# Designing a minibinder against prefoldin subunit beta

A tyrosine sits on a strand of our target, offering its backbone for strand pairing and its ring as a surface to rest against. The target is prefoldin subunit beta from a Candidatus Aenigmatarchaeota archaeon, and the binder is a 72-residue protein with two strands and two helices. All structures and effects on binding described here are computed predictions, not laboratory measurements.

Target sequence: MSELENLIGHLQMQNQQLQSLMMQKQTLMMQSKEIEKALEHVELATDDIYRSVGPILIKTSASDVKSQLEEEKEELDIKIKTLESQEKRLKDKLKENQEKIQNMMPAGQGG

Starting binder: SSLSPGIQVVPTHNPYGLGVIVIGAPSPREAAEALLEFLDERLEEIKDDPDKEEERKQIRETKKVHEAWLAQ

Computed backbone of the complex, before any changes:
């Protein structure tokens, strides 16, 4: 009974961890998508570009902005891939623990 | 959007603050005006979100700098 209670507590904690991981991943995916859209605008731009740096706008070139945004997007995409790997591992652990709990339930552990 | 025609304000990721580029502004003053319009819209969008107080603070500080510059 206390062993089952410990497993249920671990499962609840793992579910909370999974939810947090998925939210982090979704945030990074949205940021990566924003950069992708910005790159589309920069590649079509024939006019001056200003980039915010803290509270100021700096006039810059399309090529410099493109290079900076590509680097930032690559960093985000690497983080997303890492989070995807962590998500898969955590989902596999959750499935394993759910199976353990099911096996303990059919064994008829009474209080 | 209520932004000026021909000027695009595009959000980007910035781990240190507001990440925005302004495309198609014919002068730095027009770029700042477009940025201020974007910031007003963003501020209205997040005005009641308790998790966004730091972002609201950054927006107000950024607006103040650009408004002061434009008044010159």
């Amino acid at each position: 009974m206390s062993e089952l209670e410990n497993l249920i507590g671990h499962l609840q904690m793992q579910n909370q961890q999974l939810q947090s991981l998925m939210m982090q991943k979704q945030t990074l995916m949205m940021q990566s998508k924003e950069i992708e859209k910005a790159l589309e605008h920069v590649e079509l731009a024939t006019d001056d570009i200003y980039r915010s740096v803290g509270p100021i706008l700096i006039k810059t070139s399309a090529s410099d902005v493109k290079s900076q945004l590509e680097e930032e997007k690559e960093e985000l995409d690497i983080k997303i891939k890492t989070l995807e790997s962590q998500e898969k591992r955590l989902k596999d652990k959750l499935k394993e623990n759910q199976e353990k709990i099911q096996n303990m339930m059919p064994a008829g552990q009474g209080g | 959007s209520s932004l000026s025609p021909g000027i695009q304000v595009v959000p980007t990721h910035n781990p240190y603050g507001l990440g925005v580029i302004v495309i198609g502004a014919p002068s730095p003053r027009e770029a700042a005006e477009a940025l201020l319009e974007f910031l007003d819209e963003r501020l209205e969008e997040i005005k009641d979100d308790p998790d966004k107080e730091e972002e609201r603070k950054q927006i107000r500080e950024t607006k103040k700098v650009h408004e002061a510059w434009l008044a010159q």

At the outset, the binder's second strand pairs with that tyrosine, Y50, and with target S52. Its first strand lies along the target's helices, while its own helices cover target Y50, P55 and L57.

## 1. Position 66

True or false: replacing H with N at position 66 costs the binder some predicted binding? False; it gains binding.

In the binder's second helix, histidine rests against target I56 and L57. Asparagine trades those contacts for a hydrogen bond to the backbone of target P55. Its short amide probably suits the distance to this loop. The variant becomes the running best.

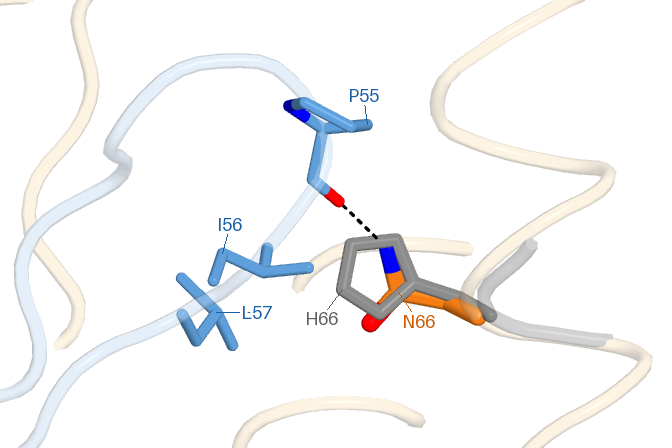
H to N at position 66 beside target P55, I56 and L57, with the old side chain gray, the new one orange and target residues blue. Only one of the repeated predictions is pictured each time, with dashes for its possible hydrogen bonds; a bond that most other predictions lack is treated as absent in the text.

## 2. Position 10

Is predicted binding diminished by V to D at position 10? No, it is about the same.

This first-strand valine touches target A38 and H41. Aspartate stays against A38 and hydrogen-bonds to H41, while binder Q8 and I23 gain packing against target H41 and V42. The polar contact seems an even trade for the nonpolar one, and the running best keeps valine.

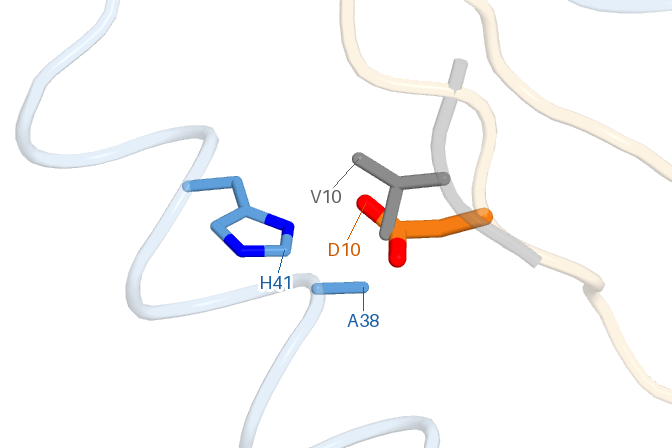
V to D at position 10, with target A38 and H41.

## 3. Position 13

Does H to R at position 13 reduce modelled binding? No, binding holds.

Here the first-strand histidine only grazes target Q31 and E34. Arginine instead contacts target E72, hydrogen-bonding through backbone, and forms a salt bridge with E75. But binder V10 and T12 lose their contacts with target H41 and L69, which may cancel the gains. Histidine stays.

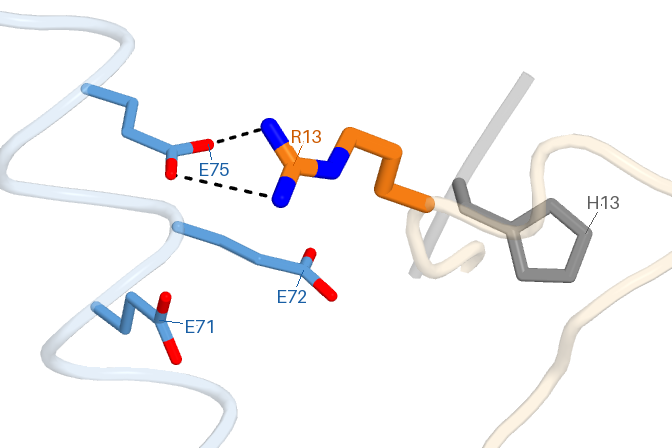
H to R at position 13, with the old binder laid onto the new pose near target E71, E72 and E75.

## 4. Position 32

Would A to G at position 32 raise, lower or preserve predicted binding? It preserves it.

Both residues, in the binder's first helix, make only glancing contact with target L57, so the methyl group appears to contribute little. The running best is unchanged.

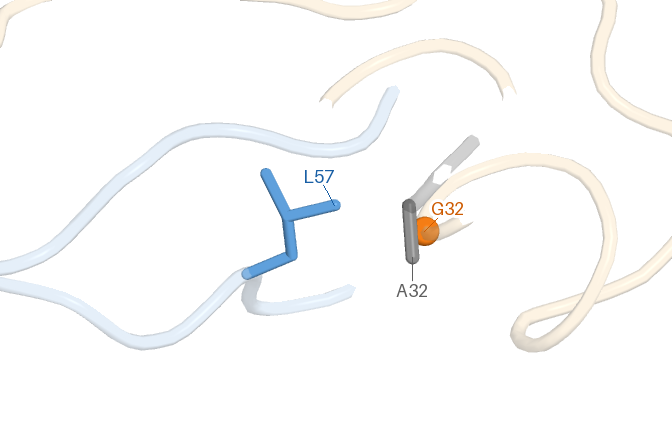
A to G at position 32, with target L57.

## 5. Position 8

Which word fits the expected binding after Q to H at position 8, stronger or weaker? Neither; it is about equal.

Glutamine in the first strand hydrogen-bonds to target H41. Histidine keeps such a bond and adds packing, but contacts elsewhere both come and go, apparently with no net benefit. We keep glutamine.

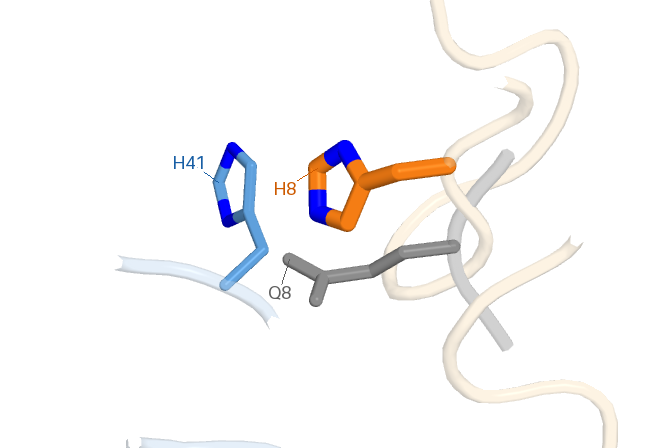
Q to H at position 8, with target H41.

## 6. Position 66

What is the predicted effect on binding of N to P at position 66? Negative, and greatly so.

Proline cannot donate the hydrogen bond that asparagine gives to the backbone of target P55, and it probably distorts the second helix. The variant cannot be placed reliably on the target, so we have no new contacts to inspect. Asparagine stays.

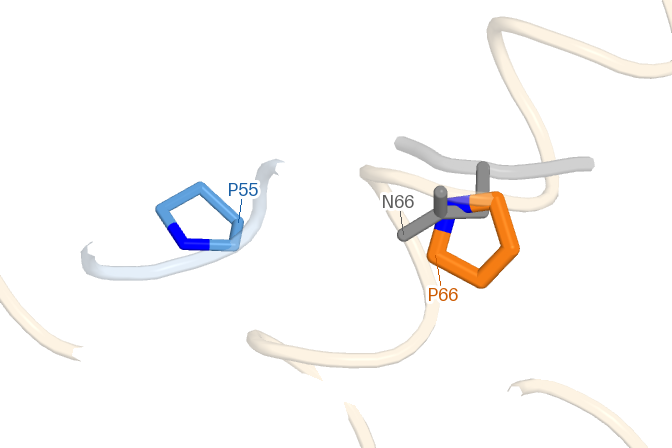
N to P at position 66, with the variant laid onto the earlier design's pose near target P55.

## 7. Position 20

True or false: V to Y at position 20 sacrifices some computed binding? True, binding is lost.

This second-strand residue keeps its backbone hydrogen bonds with target S52, and the ring adds packing there. Next door, however, binder I21 loses touch with target R51. The bulkier side chain may disturb the fit of the paired strands, and it is not kept.

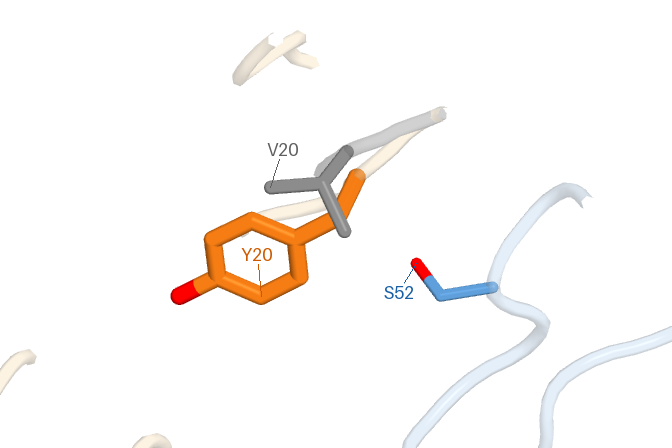
V to Y at position 20, with target S52.

## 8. Positions 11, 21 and 28

Is predicted binding diminished when we combine P to M at position 11, I to F at position 21 and P to A at position 28? No; it is enhanced.

In the second strand, F21 retains isoleucine's contacts with target I49 and R51 and also reaches V65 and L69, a nonpolar surface suited to an aromatic ring. In the first helix, A28 still rests on target Y50 and adds a backbone hydrogen bond to it, plausibly because alanine has the amide hydrogen that proline lacks.

In the first strand, M11 hardly meets the target, much like the proline before it. Yet its neighbour T12 moves from target L69 to E34 and I35, and binder H13 gains a backbone hydrogen bond to E34. We cannot apportion the credit, and all three replacements enter the running best.

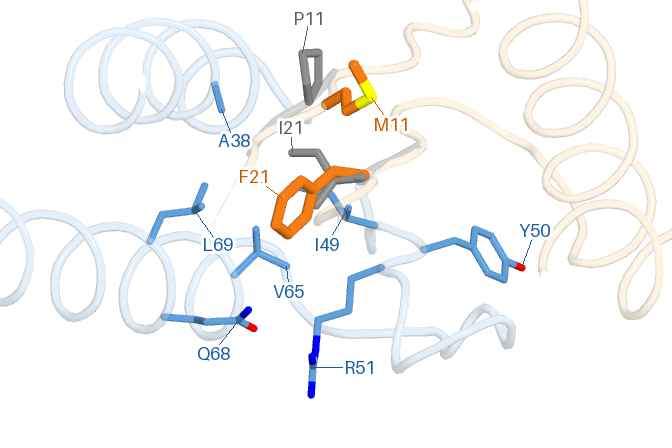
I to F at position 21 and P to M at position 11, with target residues including A38, I49, R51, V65 and L69.

## 9. Position 10

On this new background, does V to D at position 10 reduce predicted binding? No, binding holds again.

Aspartate keeps valine's contacts with target A38 and H41 and adds a hydrogen bond to H41, while binder F21 slips off target I49. Either small side chain seems acceptable, and valine remains.

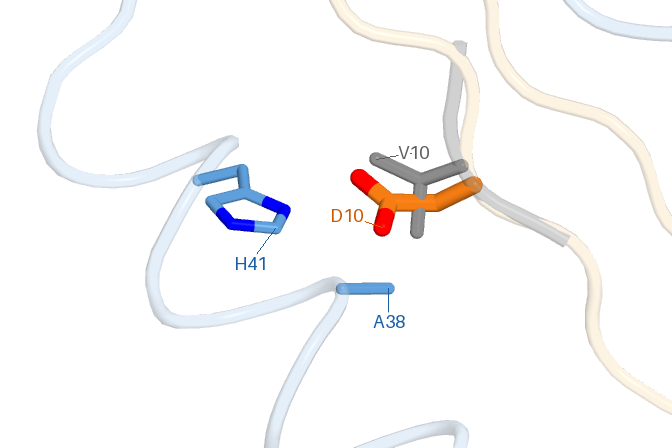
V to D at position 10, with target A38 and H41.

## 10. Position 15

Does P to E at position 15 raise, lower or preserve modelled binding? It raises it.

Old and new loop residues alike only brush target K79, and binder V22 loses contact with target L57, so the contacts do not explain the gain. Longer-range attraction between glutamate and lysine is one possibility, and a more relaxed loop is another. E15 joins the running best.

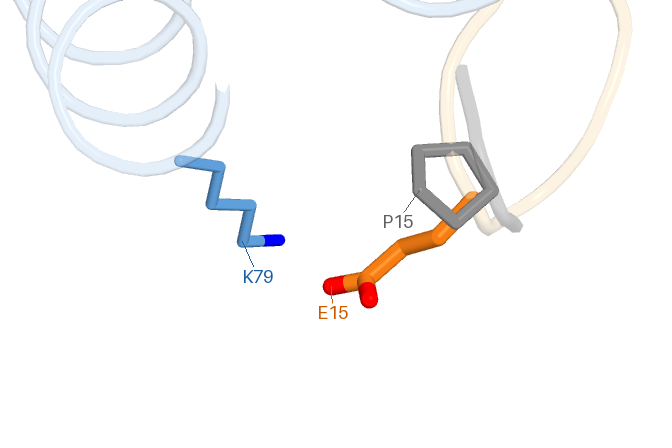
P to E at position 15, with target K79.

## 11. Position 18

With L to P at position 18, is predicted binding stronger or weaker? Much weaker.

Leucine lies at the fringe of target S52, and proline makes no consistent target contact. So small a loss hardly accounts for the result. More likely, proline's constrained backbone upsets the second strand, which must pair with the target. Leucine stays.

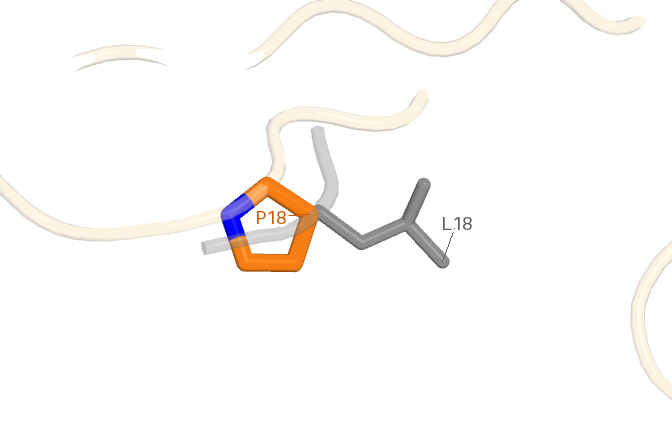
L to P at position 18, with no target residue near enough to be drawn.

## 12. Position 32

What verdict describes the computed effect on binding of A to K at position 32? Negative, by a wide margin.

Lysine, like alanine, scarcely reaches target L57, although binder F21 loses target I49. These contacts explain little. Since glycine is tolerated earlier, this first-helix position may lack room for a long, charged side chain. We keep alanine.

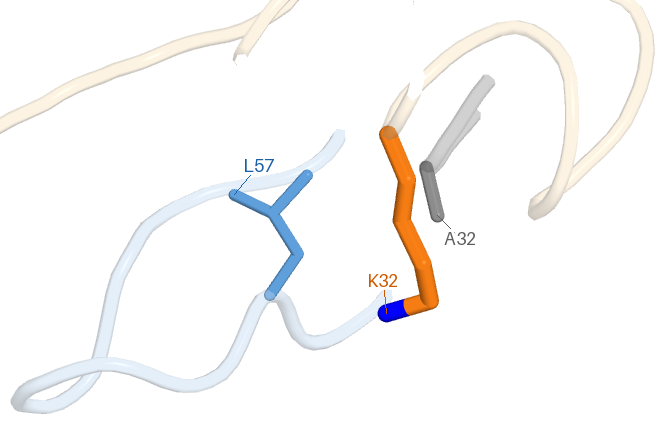
A to K at position 32, with target L57.

## 13. Position 62

True or false: T to K at position 62 is expected to cost binding? True, and the loss is large.

Threonine in the second helix sits against target P55. Lysine leaves it to hydrogen-bond with target S52. Meanwhile, binder V20 loses a hydrogen bond to S52 and binder N66 loses its bond to P55. The new interaction appears to displace better ones, so threonine stays.

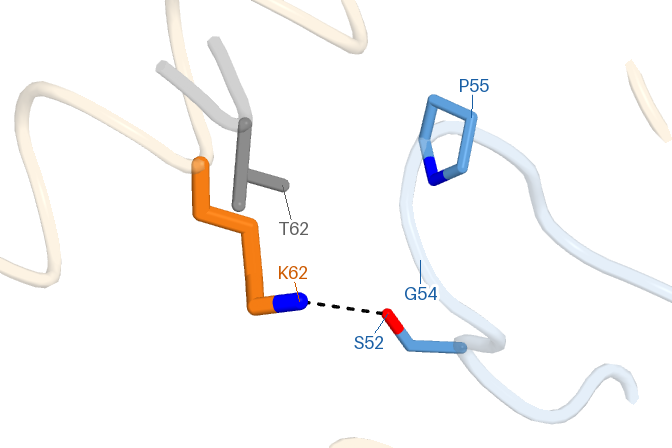
T to K at position 62, with target S52, G54 and P55.

## 14. Position 18

Is modelled binding diminished by L to M at position 18? No, it is undiminished.

Methionine skims target S52 just as leucine does. This supports the idea that proline's trouble here lies in the backbone, since another flexible, nonpolar residue serves equally well. The running best retains leucine.

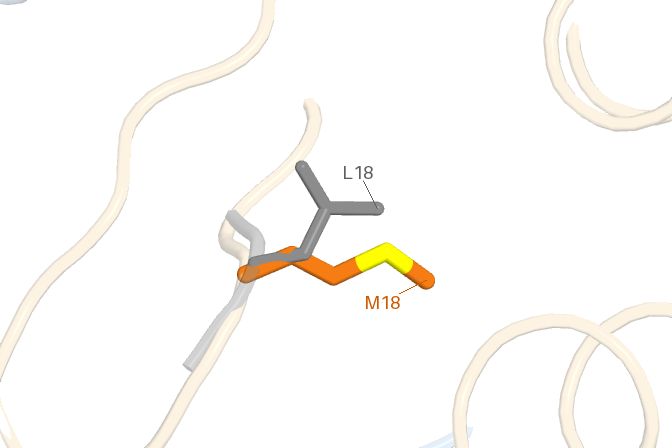
L to M at position 18, with no target residue close enough to appear.

## 15. Position 22

Does V to F at position 22 reduce predicted binding? Yes, it reduces it sharply.

Backbone pairing with target Y50 survives, and the ring adds contacts with Y50 and L57. But binder V20 loses a hydrogen bond to target S52. As at position 20, an aromatic ring on this face of the second strand may wedge the partners out of alignment. Valine stays.

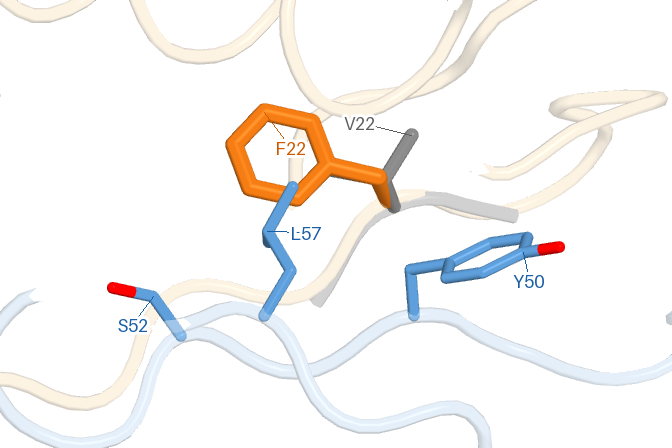
V to F at position 22, with target Y50, S52 and L57.

## 16. Position 13

Should we expect H to N at position 13 to raise, lower or preserve binding? The prediction is that it lowers it greatly.

In the running best, histidine now lies against target Q31 and E34 and hydrogen-bonds to E34 through both backbone and side chain. Asparagine keeps only the backbone bond. When arginine is tolerated earlier, histidine is hardly engaged and arginine finds partners of its own. Here, the shorter residue seems to surrender useful contacts for nothing in return. We keep histidine.

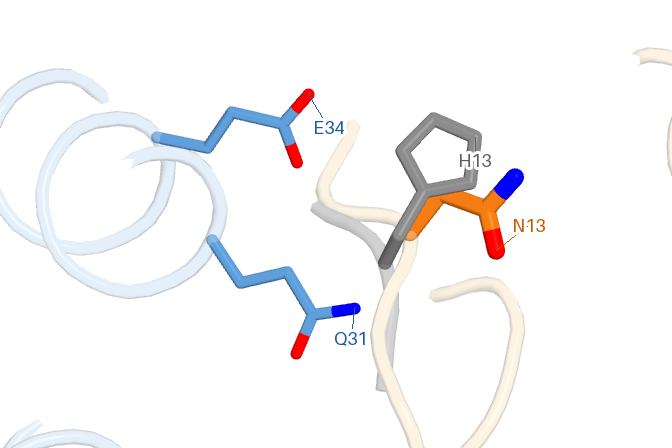
H to N at position 13, with target Q31 and E34.

## 17. Position 66

Stronger or weaker: what is the binding prediction for N to K at position 66? Far weaker.

Lysine hydrogen-bonds to target S52 and the G54 backbone, and touches P55 and L57. However, asparagine's bond to P55 disappears, binder V20 loses a bond to S52, and binder L35 and T62 come away from L57 and P55. The long side chain probably pushes its neighbours out of place. Asparagine remains.

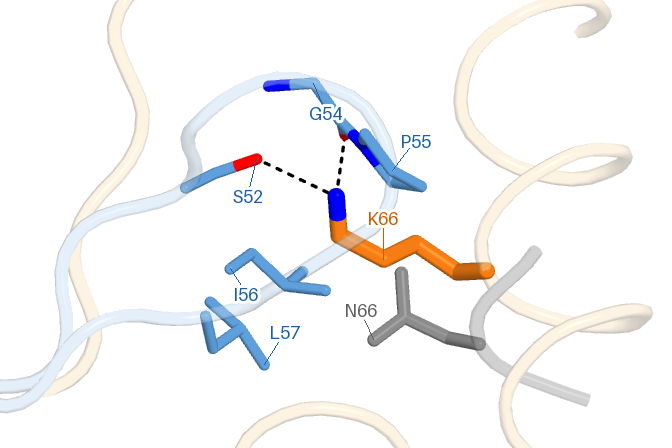
N to K at position 66, with target S52, G54, P55, I56 and L57.

## 18. Positions 13, 15 and 23

What is the modelled effect on binding of H to N at position 13, E to P at position 15 and I to L at position 23 together? Negative, heavily so.

N13 has only a backbone hydrogen bond to target Q31 in place of histidine's contacts. P15 remains at the margin of target K79 but undoes an earlier gain. In the second strand, L23 keeps target H41, V42 and I49 but misses A45. Asparagine alone already causes a large predicted loss, so we cannot judge leucine separately. None of these replacements is kept.

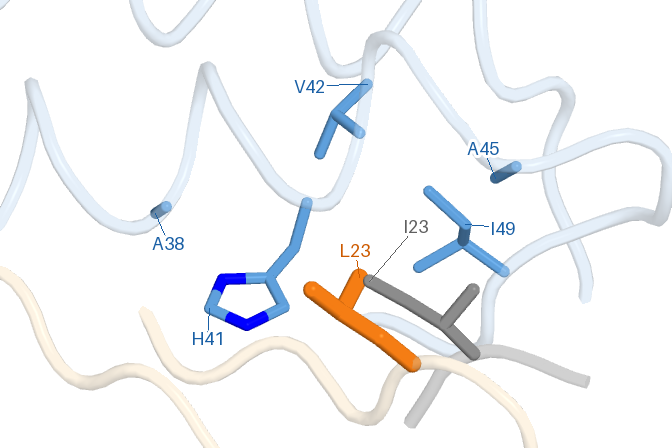
I to L at position 23, with target A38, H41, V42, A45 and I49.

## What this target wants

The best design overall is variant 10, which carries M11, E15, F21, A28 and N66. It is predicted to bind far better than the starting binder, with a confidently modelled interface.

Final binder: SSLSPGIQVVMTHNEYGLGVFVIGAPSAREAAEALLEFLDERLEEIKDDPDKEEERKQIRETKKVNEAWLAQ

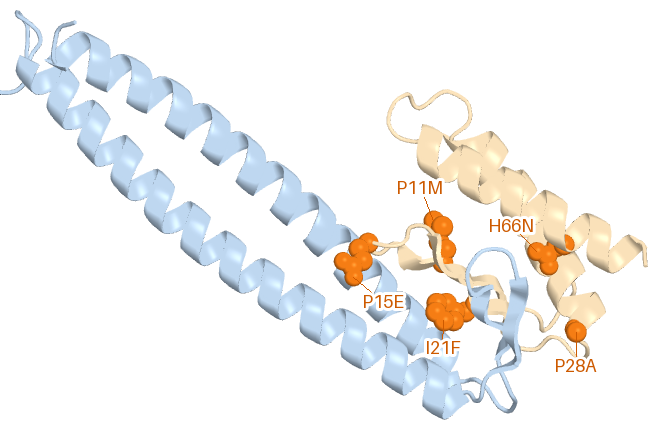
The final complex, with the target pale blue, the binder pale orange and side chains that differ from the start as orange spheres.

The predictions favor a binder strand paired with target Y50 and S52, with compact valines at positions 20 and 22. On that strand's other face, they favor nonpolar F21 reaching target V65 and L69, with I23 against target H41, V42, A45 and I49. Binder A28 meets target Y50, though F21, A28 and M11 are supported only as a group.

Along the target's helices, the predictions favor binder H13 against Q31 and E34, and glutamate over proline at position 15. At target P55, they favor the short polar side chains of binder T62 and N66. Binder positions 8, 10 and 18 tolerate the similarly sized replacements tried.

They disfavor aromatic rings at binder positions 20 and 22, lysine at 32, 62 and 66, proline at 18 and 66, and asparagine at 13. Several of these make new contacts, so always ask what a replacement costs its neighbours.